# Mutating a helical minibinder against a YCII-related protein from Smittium culicis

The target is a YCII-related domain-containing protein from Smittium culicis, possibly one domain of a longer chain, and the binder is a 66-residue minibinder.

Target sequence: MNISSRLVRPAASVFQRAVFAAKPKFVTATRSNFSTSTSLLTSDKFFHVKIKDYTDLNCFERRMKVRDSHLKKLKPLLDNKTVVFGGALVGSGTNDSTTTMIGSVLVFRAETEANVRSILESDLYAKNNVWDMSTLEISEIKPILN

Starting binder sequence: MSEYAKKLKRRLRKLYKKNPDLMFKVAEEEVKKASPSEKRKIRYLVQQVTMEMYEEMKANKKGKNQ

Modelled complex:
Amino acid sequence: MNISSRLVRPAASVFQRAVFAAKPKFVTATRSNFSTSTSLLTSDKFFHVKIKDYTDLNCFERRMKVRDSHLKKLKPLLDNKTVVFGGALVGSGTNDSTTTMIGSVLVFRAETEANVRSILESDLYAKNNVWDMSTLEISEIKPILN
Amino acid sequence: MSEYAKKLKRRLRKLYKKNPDLMFKVAEEEVKKASPSEKRKIRYLVQQVTMEMYEEMKANKKGKNQ
């Protein structure tokens, strides 16, 4: 069932509450913003996140020490689509395949930037001084998804 | 990898096996002397050694190790 069908029909009340509250009905005039279907405040948005690691030589060991636990906590967020994408940010070596890990990139599905920031601040990489949170960049994005 | 980098990596691995703090101390001393391009190579080698040591320790222990 595609986006078009739900326009609609109050299926899952969580989504339906956001999409088809009486107020937003006249919003569906022409625009195909229905991909959000929940243009009310409960609509999910997508946020690109970039965070650098600290640059001291010990940082990578702090990362390795908590990495398994970090990934374990990330899995339910990946499973429920709160995190859509994640990966290590790498810096290039000279002209070969050598690379260094220098941070992380994530894409979140969330209602607000504040929700994203809260999740990041509770992450083990933030709590263990792997991520330099002063470098945090959060940007709302409009993904090209099918 | 240059001959300098290969020698440094072997040295850093030996130091880490004795005491990780010793490896980091020596690596910091090397970084202070290094040109910008050498600093990047040293940082890379430290990350590579650290990852390798964690993987070896995980493989050798029965239980989980971080």
């Amino acid at each position: 069932m595609n986006i078009s069908s739900r326009l609609v029909r109050p299926a899952a009340s969580v989504f339906q509450r956001a999409v088809f509250a009486a107020k937003p009905k006249f919003v569906t005039a022409t625009r195909s913003n229905f991909s959000t279907s929940t243009s009310l405040l409960t609509s999910d948005k997508f946020f690109h996140v970039k965070i650098k690691d600290y640059t001291d030589l010990n940082c990578f060991e702090r990362r390795m020490k908590v990495r398994d636990s970090h990934l374990k906590k990330l899995k339910p967020l990946l499973d429920n689509k709160t995190v859509v994408f994640g990966g290590a940010l790498v810096g290039s070596g000279t002209n070969d395949s050598t690379t260094t890990m220098i941070g992380s990139v994530l894409v979140f599905r969330a209602e607000t930037e504040a929700n994203v920031r809260s999740i990041l601040e509770s992450d083990l990489y933030a709590k263990n001084n792997v991520w330099d949170m002063s470098t945090l960049e959060i940007s709302e994005i409009k993904p090209i998804l099918n | 990898m240059s001959e300098y980098a290969k020698k440094l990596k072997r040295r850093l691995r030996k130091l880490y096996k004795k005491n990780p703090d010793l490896m980091f101390k020596v690596a910091e001393e090397e970084v202070k002397k290094a040109s910008p391009s050498e600093k990047r190579k040293i940082r890379y080698l430290v990350q590579q050694v650290t990852m390798e040591m964690y993987e070896e320790m995980k493989a050798n222990k029965k239980g989980k190790n971080q």

The site has a helical part, which includes target residues Asn58, Phe60, Glu61, Met64, Lys65, Arg67 and Asp68, preceded by a loop bearing Thr55 to Leu57. Beside it lies a stretch of strand and loop running from Ser92 to Met101. The starting binder meets this surface mainly through helix 3, from Arg43 to Lys58, with additions from Tyr16 in helix 1 and Phe24 in helix 2. All structures and binding effects described here are computed, and none has been measured.

## Round 1: alanine 27 to methionine

Changing alanine 27 to methionine in binder helix 2 is predicted to be neutral, and the starting design stays. The longer side chain only grazes target Leu57, as alanine does. The binder shifts, bringing its Glu28 against Leu57 and trading Tyr54 for Tyr16 in packing against target Glu61, with no evident net gain.

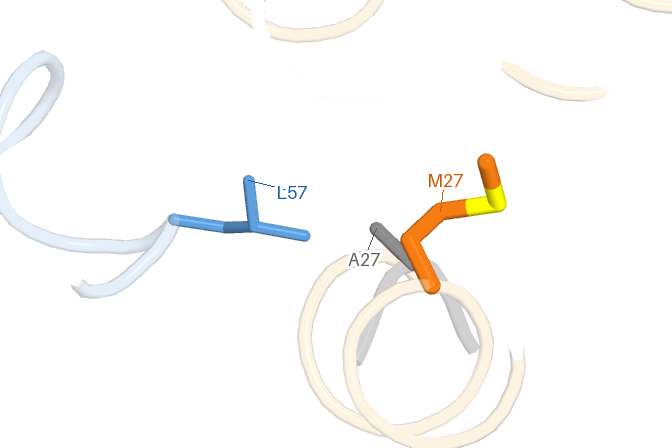
Alanine 27 to methionine near target Leu57, with the old binder overlaid on the new pose, the old side chain in gray, the new one in orange and the target residue in blue. Throughout, dashed lines are the polar contacts of just the one model drawn; the text counts only contacts that most of the models share.

## Round 2: lysine 41 to arginine

For lysine 41 to arginine in binder helix 3, the predicted effect is negligible, so the mutation is dropped. A glancing contact with target Thr94 becomes a hydrogen bond. Such a bond to a loop probably competes with water and may therefore be worth little.

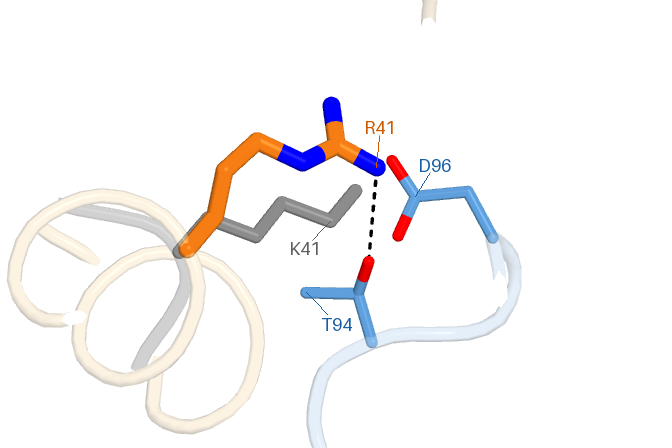
Lysine 41 to arginine, with target Thr94 and Asp96.

## Round 3: tyrosine 44 to phenylalanine

Mutating tyrosine 44 to phenylalanine, also in helix 3, is computed to be neutral and is not kept. Either ring lies against target Thr98, Thr99 and Thr100, which suggests that the hydroxyl is dispensable.

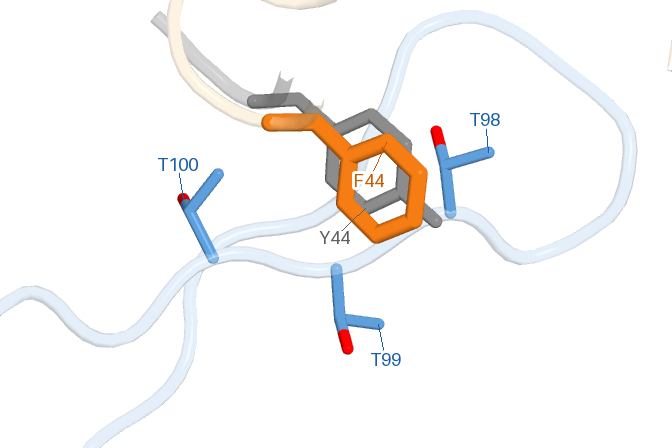
Tyrosine 44 to phenylalanine, with target Thr98, Thr99 and Thr100.

## Round 4: lysine 25 to alanine

Lysine 25 to alanine in helix 2 has no appreciable predicted effect, and the starting design again stands. Neither side chain makes a lasting contact with the target. Elsewhere, binder Lys58 comes near the similarly charged target Arg67, at no apparent cost.

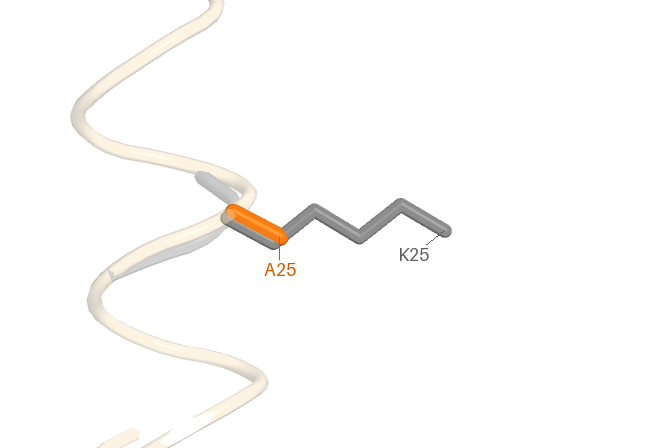
Lysine 25 to alanine, with the old binder overlaid on the new pose and no target residue near enough to draw.

## Round 5: tyrosine 54 to phenylalanine

Changing tyrosine 54 to phenylalanine in helix 3 is predicted to be beneficial, and this variant becomes the best design so far. The ring still rests against target Glu61, Met64 and Lys65, while binder Tyr16 adds packing against Glu61. The unchanged ring contacts do not explain the gain. One possibility is that methionine and the aliphatic stems of the charged residues form a patch better suited to a ring with no hydroxyl to desolvate.

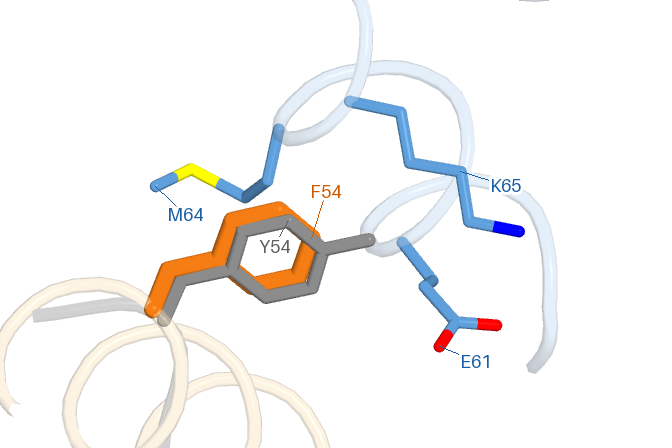
Tyrosine 54 to phenylalanine, with target Glu61, Met64 and Lys65.

## Round 6: arginine 43 to glutamate

The charge reversal of arginine 43 to glutamate in helix 3 is predicted to be neutral, and arginine stays. The pose shifts and the hydrogen bond to the backbone of target Thr55 disappears, although contact with Leu57 persists. Neither that bond nor the positive charge appears essential.

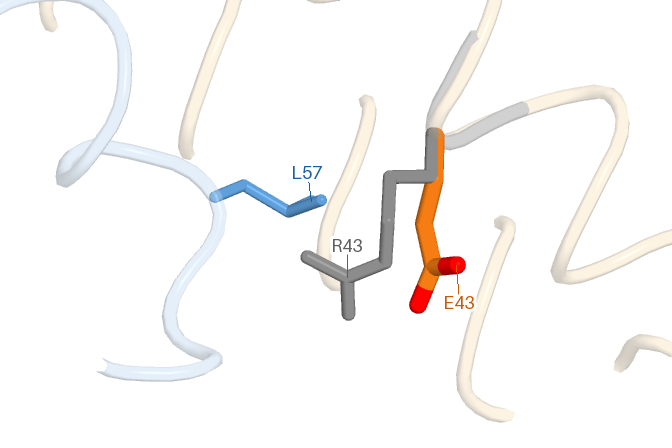
Arginine 43 to glutamate near target Leu57, with the old binder overlaid on the new pose.

## Round 7: arginine 40 to lysine

With arginine 40 to lysine in helix 3, the computed effect is negligible and the best design so far is unchanged. Arginine skims target Gly93 and Thr94, whereas lysine skims Ser92, so little seems to be at stake in the exchange. Binder Tyr16 also loses its packing against Glu61 without a clear penalty.

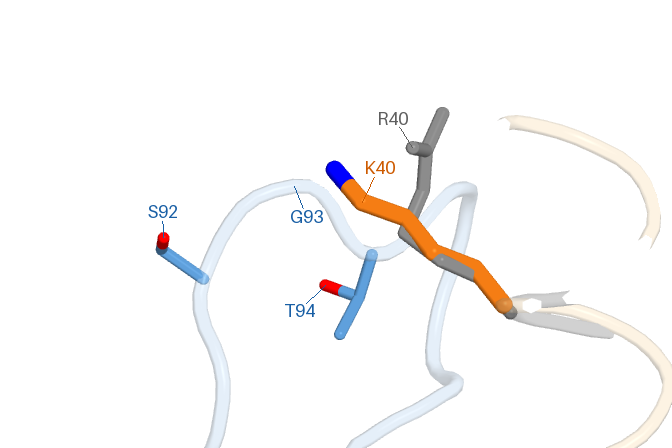
Arginine 40 to lysine, with target Ser92, Gly93 and Thr94.

## Round 8: alanine 27 to methionine, arginine 40 to serine and arginine 43 to glutamine

Together, alanine 27 to methionine, arginine 40 to serine and arginine 43 to glutamine are computed to be unfavorable, and all are discarded. Binder Met27 again grazes target Leu57, Ser40 loses touch with the Gly93 loop, and Gln43 keeps Leu57 but gives up the Thr55 hydrogen bond. Since losing that bond is tolerated in round 6, small losses may be accumulating here, but no single mutation can be blamed.

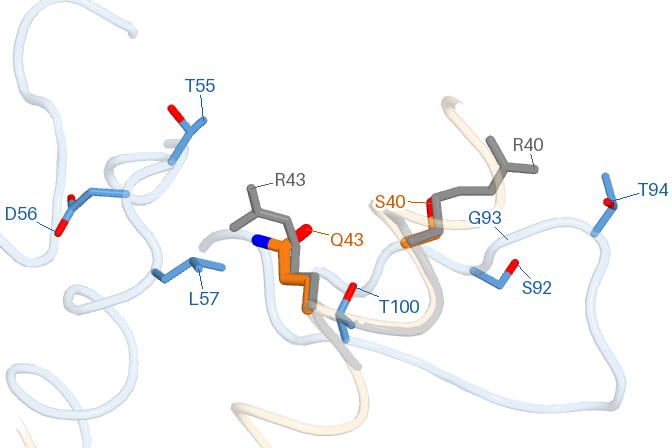
Arginine 40 to serine and arginine 43 to glutamine, with target residues including Thr55, Leu57, Gly93 and Thr94.

## Round 9: glutamine 47 to glutamate

Glutamine 47 to glutamate, in the middle of helix 3, is predicted to be neutral and is not carried forward. Glutamate packs less against target Met101, yet keeps the hydrogen bond to its backbone and the contacts with Phe60 and Thr100. Binder Arg40 meanwhile settles against Gly93 and bonds to Thr98. The nearly identical shapes of the two side chains probably account for the tolerance.

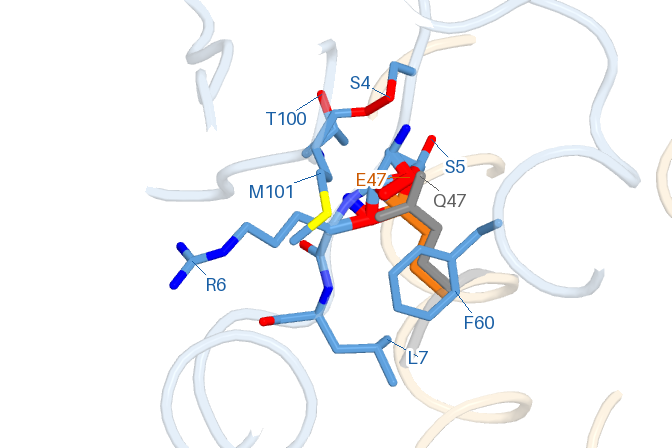
Glutamine 47 to glutamate, with the old binder overlaid on the new pose and target residues including Phe60, Thr100 and Met101.

## Round 10: threonine 50 to isoleucine

The predicted effect of threonine 50 to isoleucine in helix 3 is positive, and the mutation joins Phe54 in the best design so far. Isoleucine preserves the contacts with target Phe60 and Glu61 and also reaches Met64. It is branched like threonine but larger and without a hydroxyl, so it plausibly fills the nonpolar space between Phe60 and Met64 more completely.

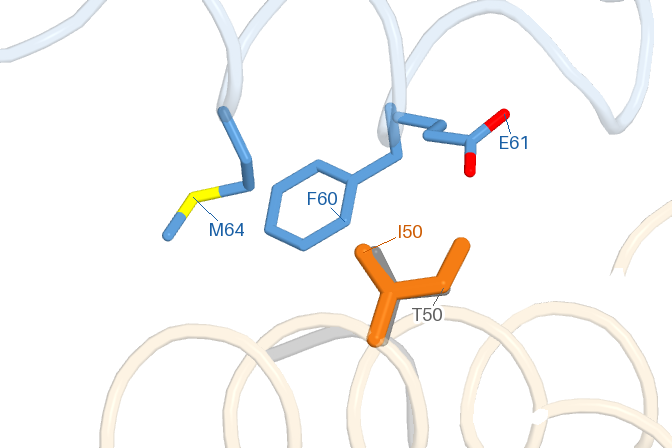
Threonine 50 to isoleucine, with target Phe60, Glu61 and Met64.

## Round 11: tyrosine 16 to asparagine

Mutating tyrosine 16 to asparagine in helix 1 is predicted to be deleterious, so tyrosine is retained. Tyrosine both hydrogen-bonds to target Glu61 and leans against it, while the shorter asparagine makes no lasting contact. Along binder helix 3, Ile50 loses Met64, Phe54 loses Glu61, and Lys58 loses its salt bridge to target Asp68. Tyr16 may thus help to seat that helix as well.

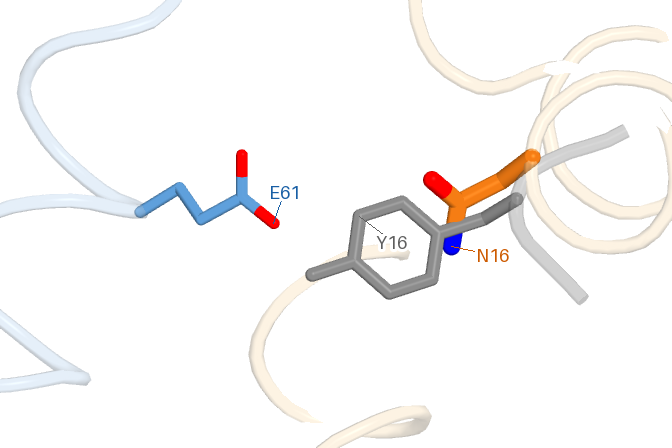
Tyrosine 16 to asparagine, with target Glu61.

## Round 12: glutamine 47 to tyrosine

Glutamine 47 to tyrosine is computed to be unfavorable and is set aside. Tyrosine still meets target Phe60 and Thr100 and bonds to the Met101 backbone, but the binder moves. Its Tyr44 slides from Thr99 toward Gly93 and Thr94, and its Ile50 parts from Met64. Given the tolerance of glutamate here, the likely difficulty is the bulk of the ring.

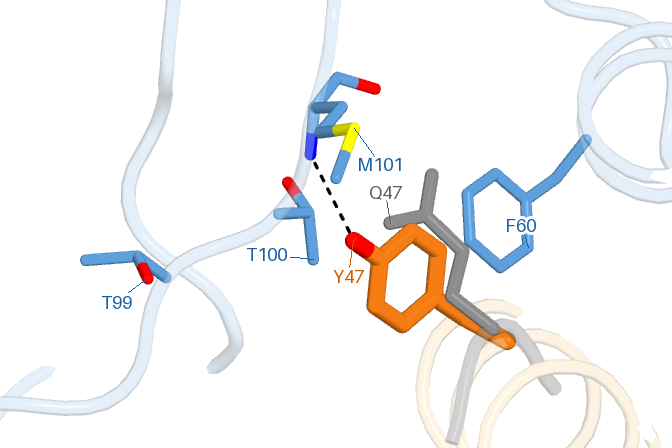
Glutamine 47 to tyrosine, with target Phe60, Thr99, Thr100 and Met101.

## Round 13: phenylalanine 54 to leucine

For phenylalanine 54 to leucine, the predicted effect is negative, and phenylalanine stays. Leucine touches target Met64 but no longer Glu61 or Lys65, and binder Ile50 loses Met64. Hydrophobicity alone seems insufficient, perhaps because leucine cannot span the same surface.

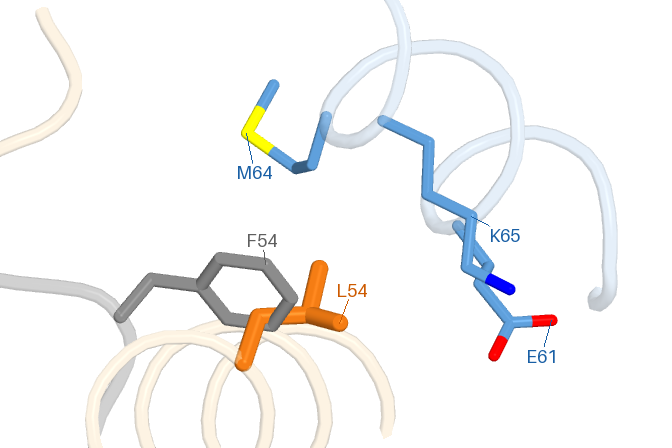
Phenylalanine 54 to leucine, with target Glu61, Met64 and Lys65.

## Round 14: phenylalanine 54 to methionine

Changing phenylalanine 54 to methionine is predicted to be deleterious, leaving the best design so far in place. Methionine reaches target Met64 and Lys65 but misses Glu61, and binder Ile50 again separates from Met64. Taken with the tyrosine and leucine results, this suggests a preference for a broad, rigid and wholly nonpolar ring.

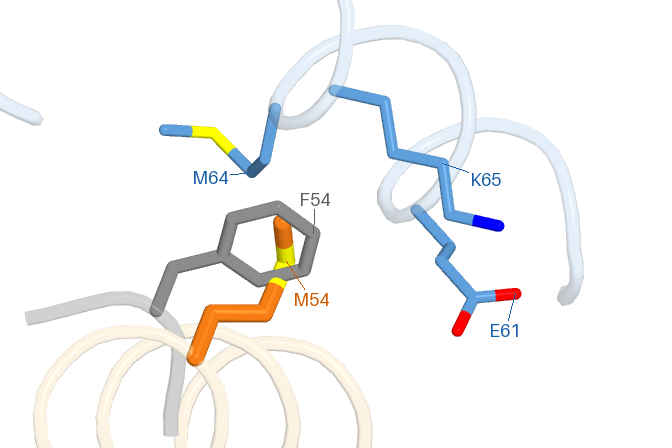
Phenylalanine 54 to methionine, with target Glu61, Met64 and Lys65.

## Round 15: arginine 40 to lysine

Arginine 40 to lysine, now in the presence of Ile50, is computed to be neutral and is not adopted. Both side chains brush target Ser92 and Gly93, and only arginine brushes Thr100, consistent with a peripheral position. Binder Lys58 approaches Arg67 and Phe54 loses Glu61, so that particular ring contact appears expendable.

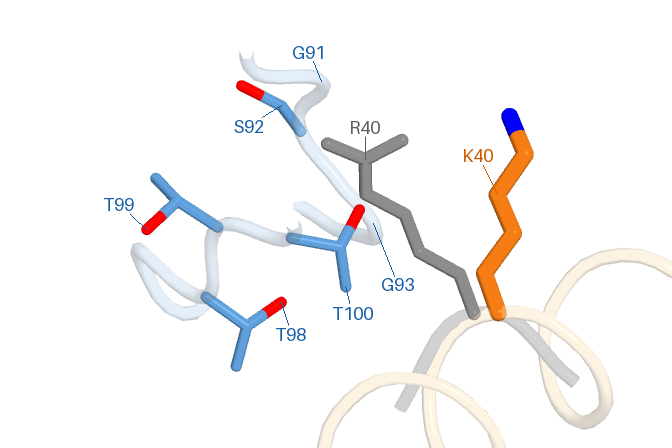
Arginine 40 to lysine, with target residues including Ser92, Gly93 and Thr100.

## Round 16: serine 37 to lysine

Serine 37 to lysine, near the start of helix 3, has a negligible predicted effect, and serine is kept. Neither residue engages the target consistently, so the added charge presumably faces solvent. Binder Phe54 again lets go of Glu61 without evident harm.

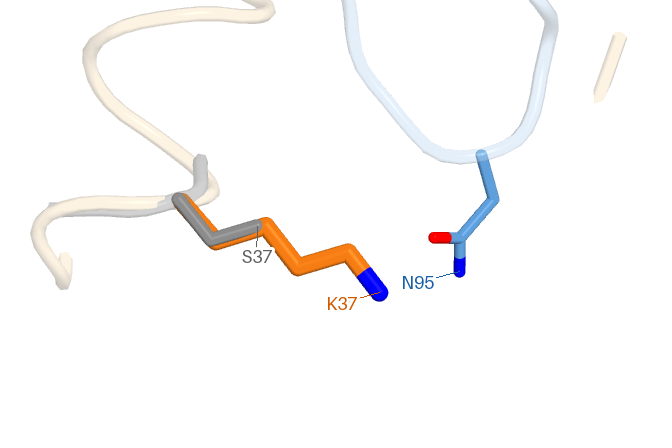
Serine 37 to lysine, with target Asn95.

## Round 17: valine 31 to histidine, lysine 41 to methionine and valine 46 to isoleucine

The combination of valine 31 to histidine, lysine 41 to methionine and valine 46 to isoleucine is computed to be favorable, and all three enter the best design so far. Both valines only skim target Leu57, whereas binder His31 in helix 2 and Ile46 in helix 3 sit firmly against it. Met41 exchanges a faint contact with target Thr98 for packing against Thr94.

Binder Arg43 gives up Leu57, Phe54 gives up Glu61, and Lys58 nears Arg67. Fuller burial of Leu57 and a nonpolar contact at Thr94 could each outweigh these changes, but the contributions of the mutations cannot be separated.

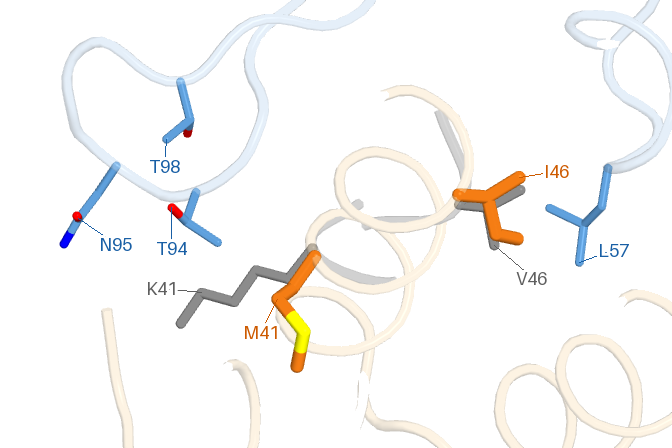
Lysine 41 to methionine and valine 46 to isoleucine, with target Leu57, Thr94, Asn95 and Thr98.

## Round 18: glutamate 28 to leucine

Glutamate 28 to leucine in helix 2 is predicted to be strongly deleterious and is rejected. Glutamate lies against target Leu57, while leucine, though more hydrophobic, makes only marginal contact, and the pose shifts. Glutamate may offer its aliphatic stem to Leu57 while keeping its charge in water, an arrangement that leucine cannot copy. The contacts alone do not account for so large a penalty.

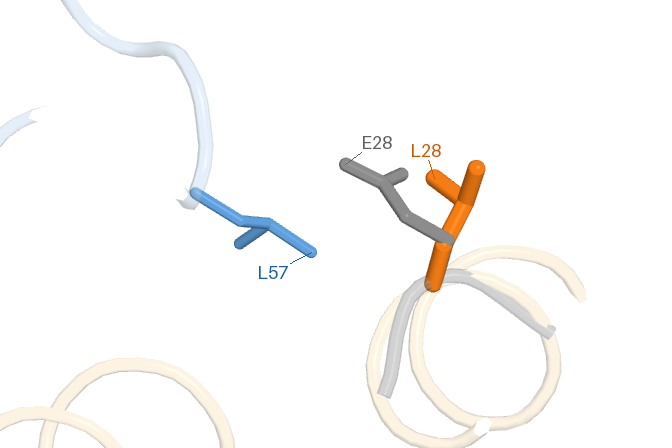
Glutamate 28 to leucine near target Leu57, with the old binder overlaid on the new pose.

## Round 19: phenylalanine 24 to arginine

The predicted effect of phenylalanine 24 to arginine in helix 2 is negative, so phenylalanine remains. Its ring covers target Leu57, Asn58 and Glu61. Arginine keeps Asn58 and forms a salt bridge with Glu61, but abandons Leu57 and brings positive charge near Lys65. Binder Glu28 also loses Leu57. The new ion pair apparently cannot repay the lost packing and possible repulsion.

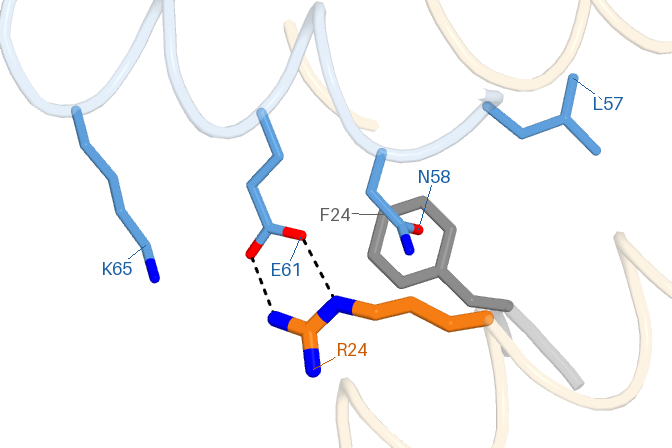
Phenylalanine 24 to arginine, with target Leu57, Asn58, Glu61 and Lys65.

## The final design

The best design overall comes from round 17 and carries His31, Met41, Ile46, Ile50 and Phe54. It is predicted to be much more favorable than the starting design, and its interface is modelled with confidence.

Final binder sequence: MSEYAKKLKRRLRKLYKKNPDLMFKVAEEEHKKASPSEKRMIRYLIQQVIMEMFEEMKANKKGKNQ

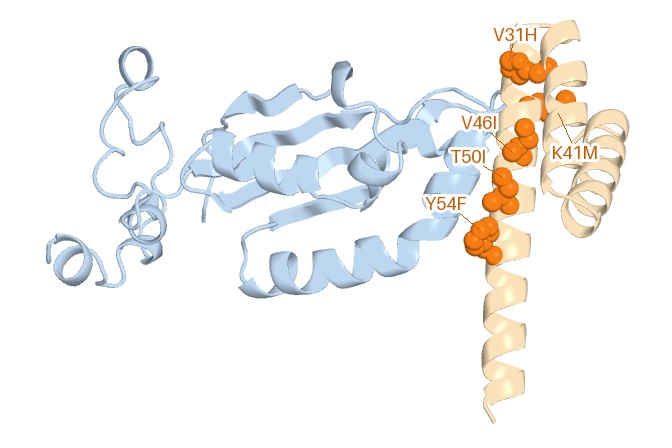
The final complex, with the target in pale blue, the binder in pale orange and the side chains that differ from the start as orange spheres.

## What the target asks of a binder

The predictions favor close, largely nonpolar packing in two places. At target Phe60 and Met64, binder Ile50 is preferred to threonine, and Phe54 to tyrosine, leucine or methionine, with Met51 also covering Phe60. Around target Leu57, the favored arrangement combines the Phe24 ring, Glu28, His31 and Ile46, although the last two are supported only jointly with Met41 at Thr94.

Polar contacts appear to hold this packing in register. Binder Tyr16 reaches target Glu61, and glutamine or glutamate at position 47 bonds to the Met101 backbone. Either aromatic ring tried at position 44 covers Thr98 to Thr100, and Lys58 pairs with Asp68, though it is never itself mutated. Positions 25, 27, 37, 40 and 43 tolerate the single changes tried.

The predictions argue against shortening Tyr16, crowding position 47, removing the ring at 24 or 54, changing both arginines at 40 and 43 along with Ala27, and above all placing leucine at 28. In these models, a new hydrogen bond or salt bridge is no guarantee of a gain, and added hydrophobicity seems to help only where the side chain fits the surface.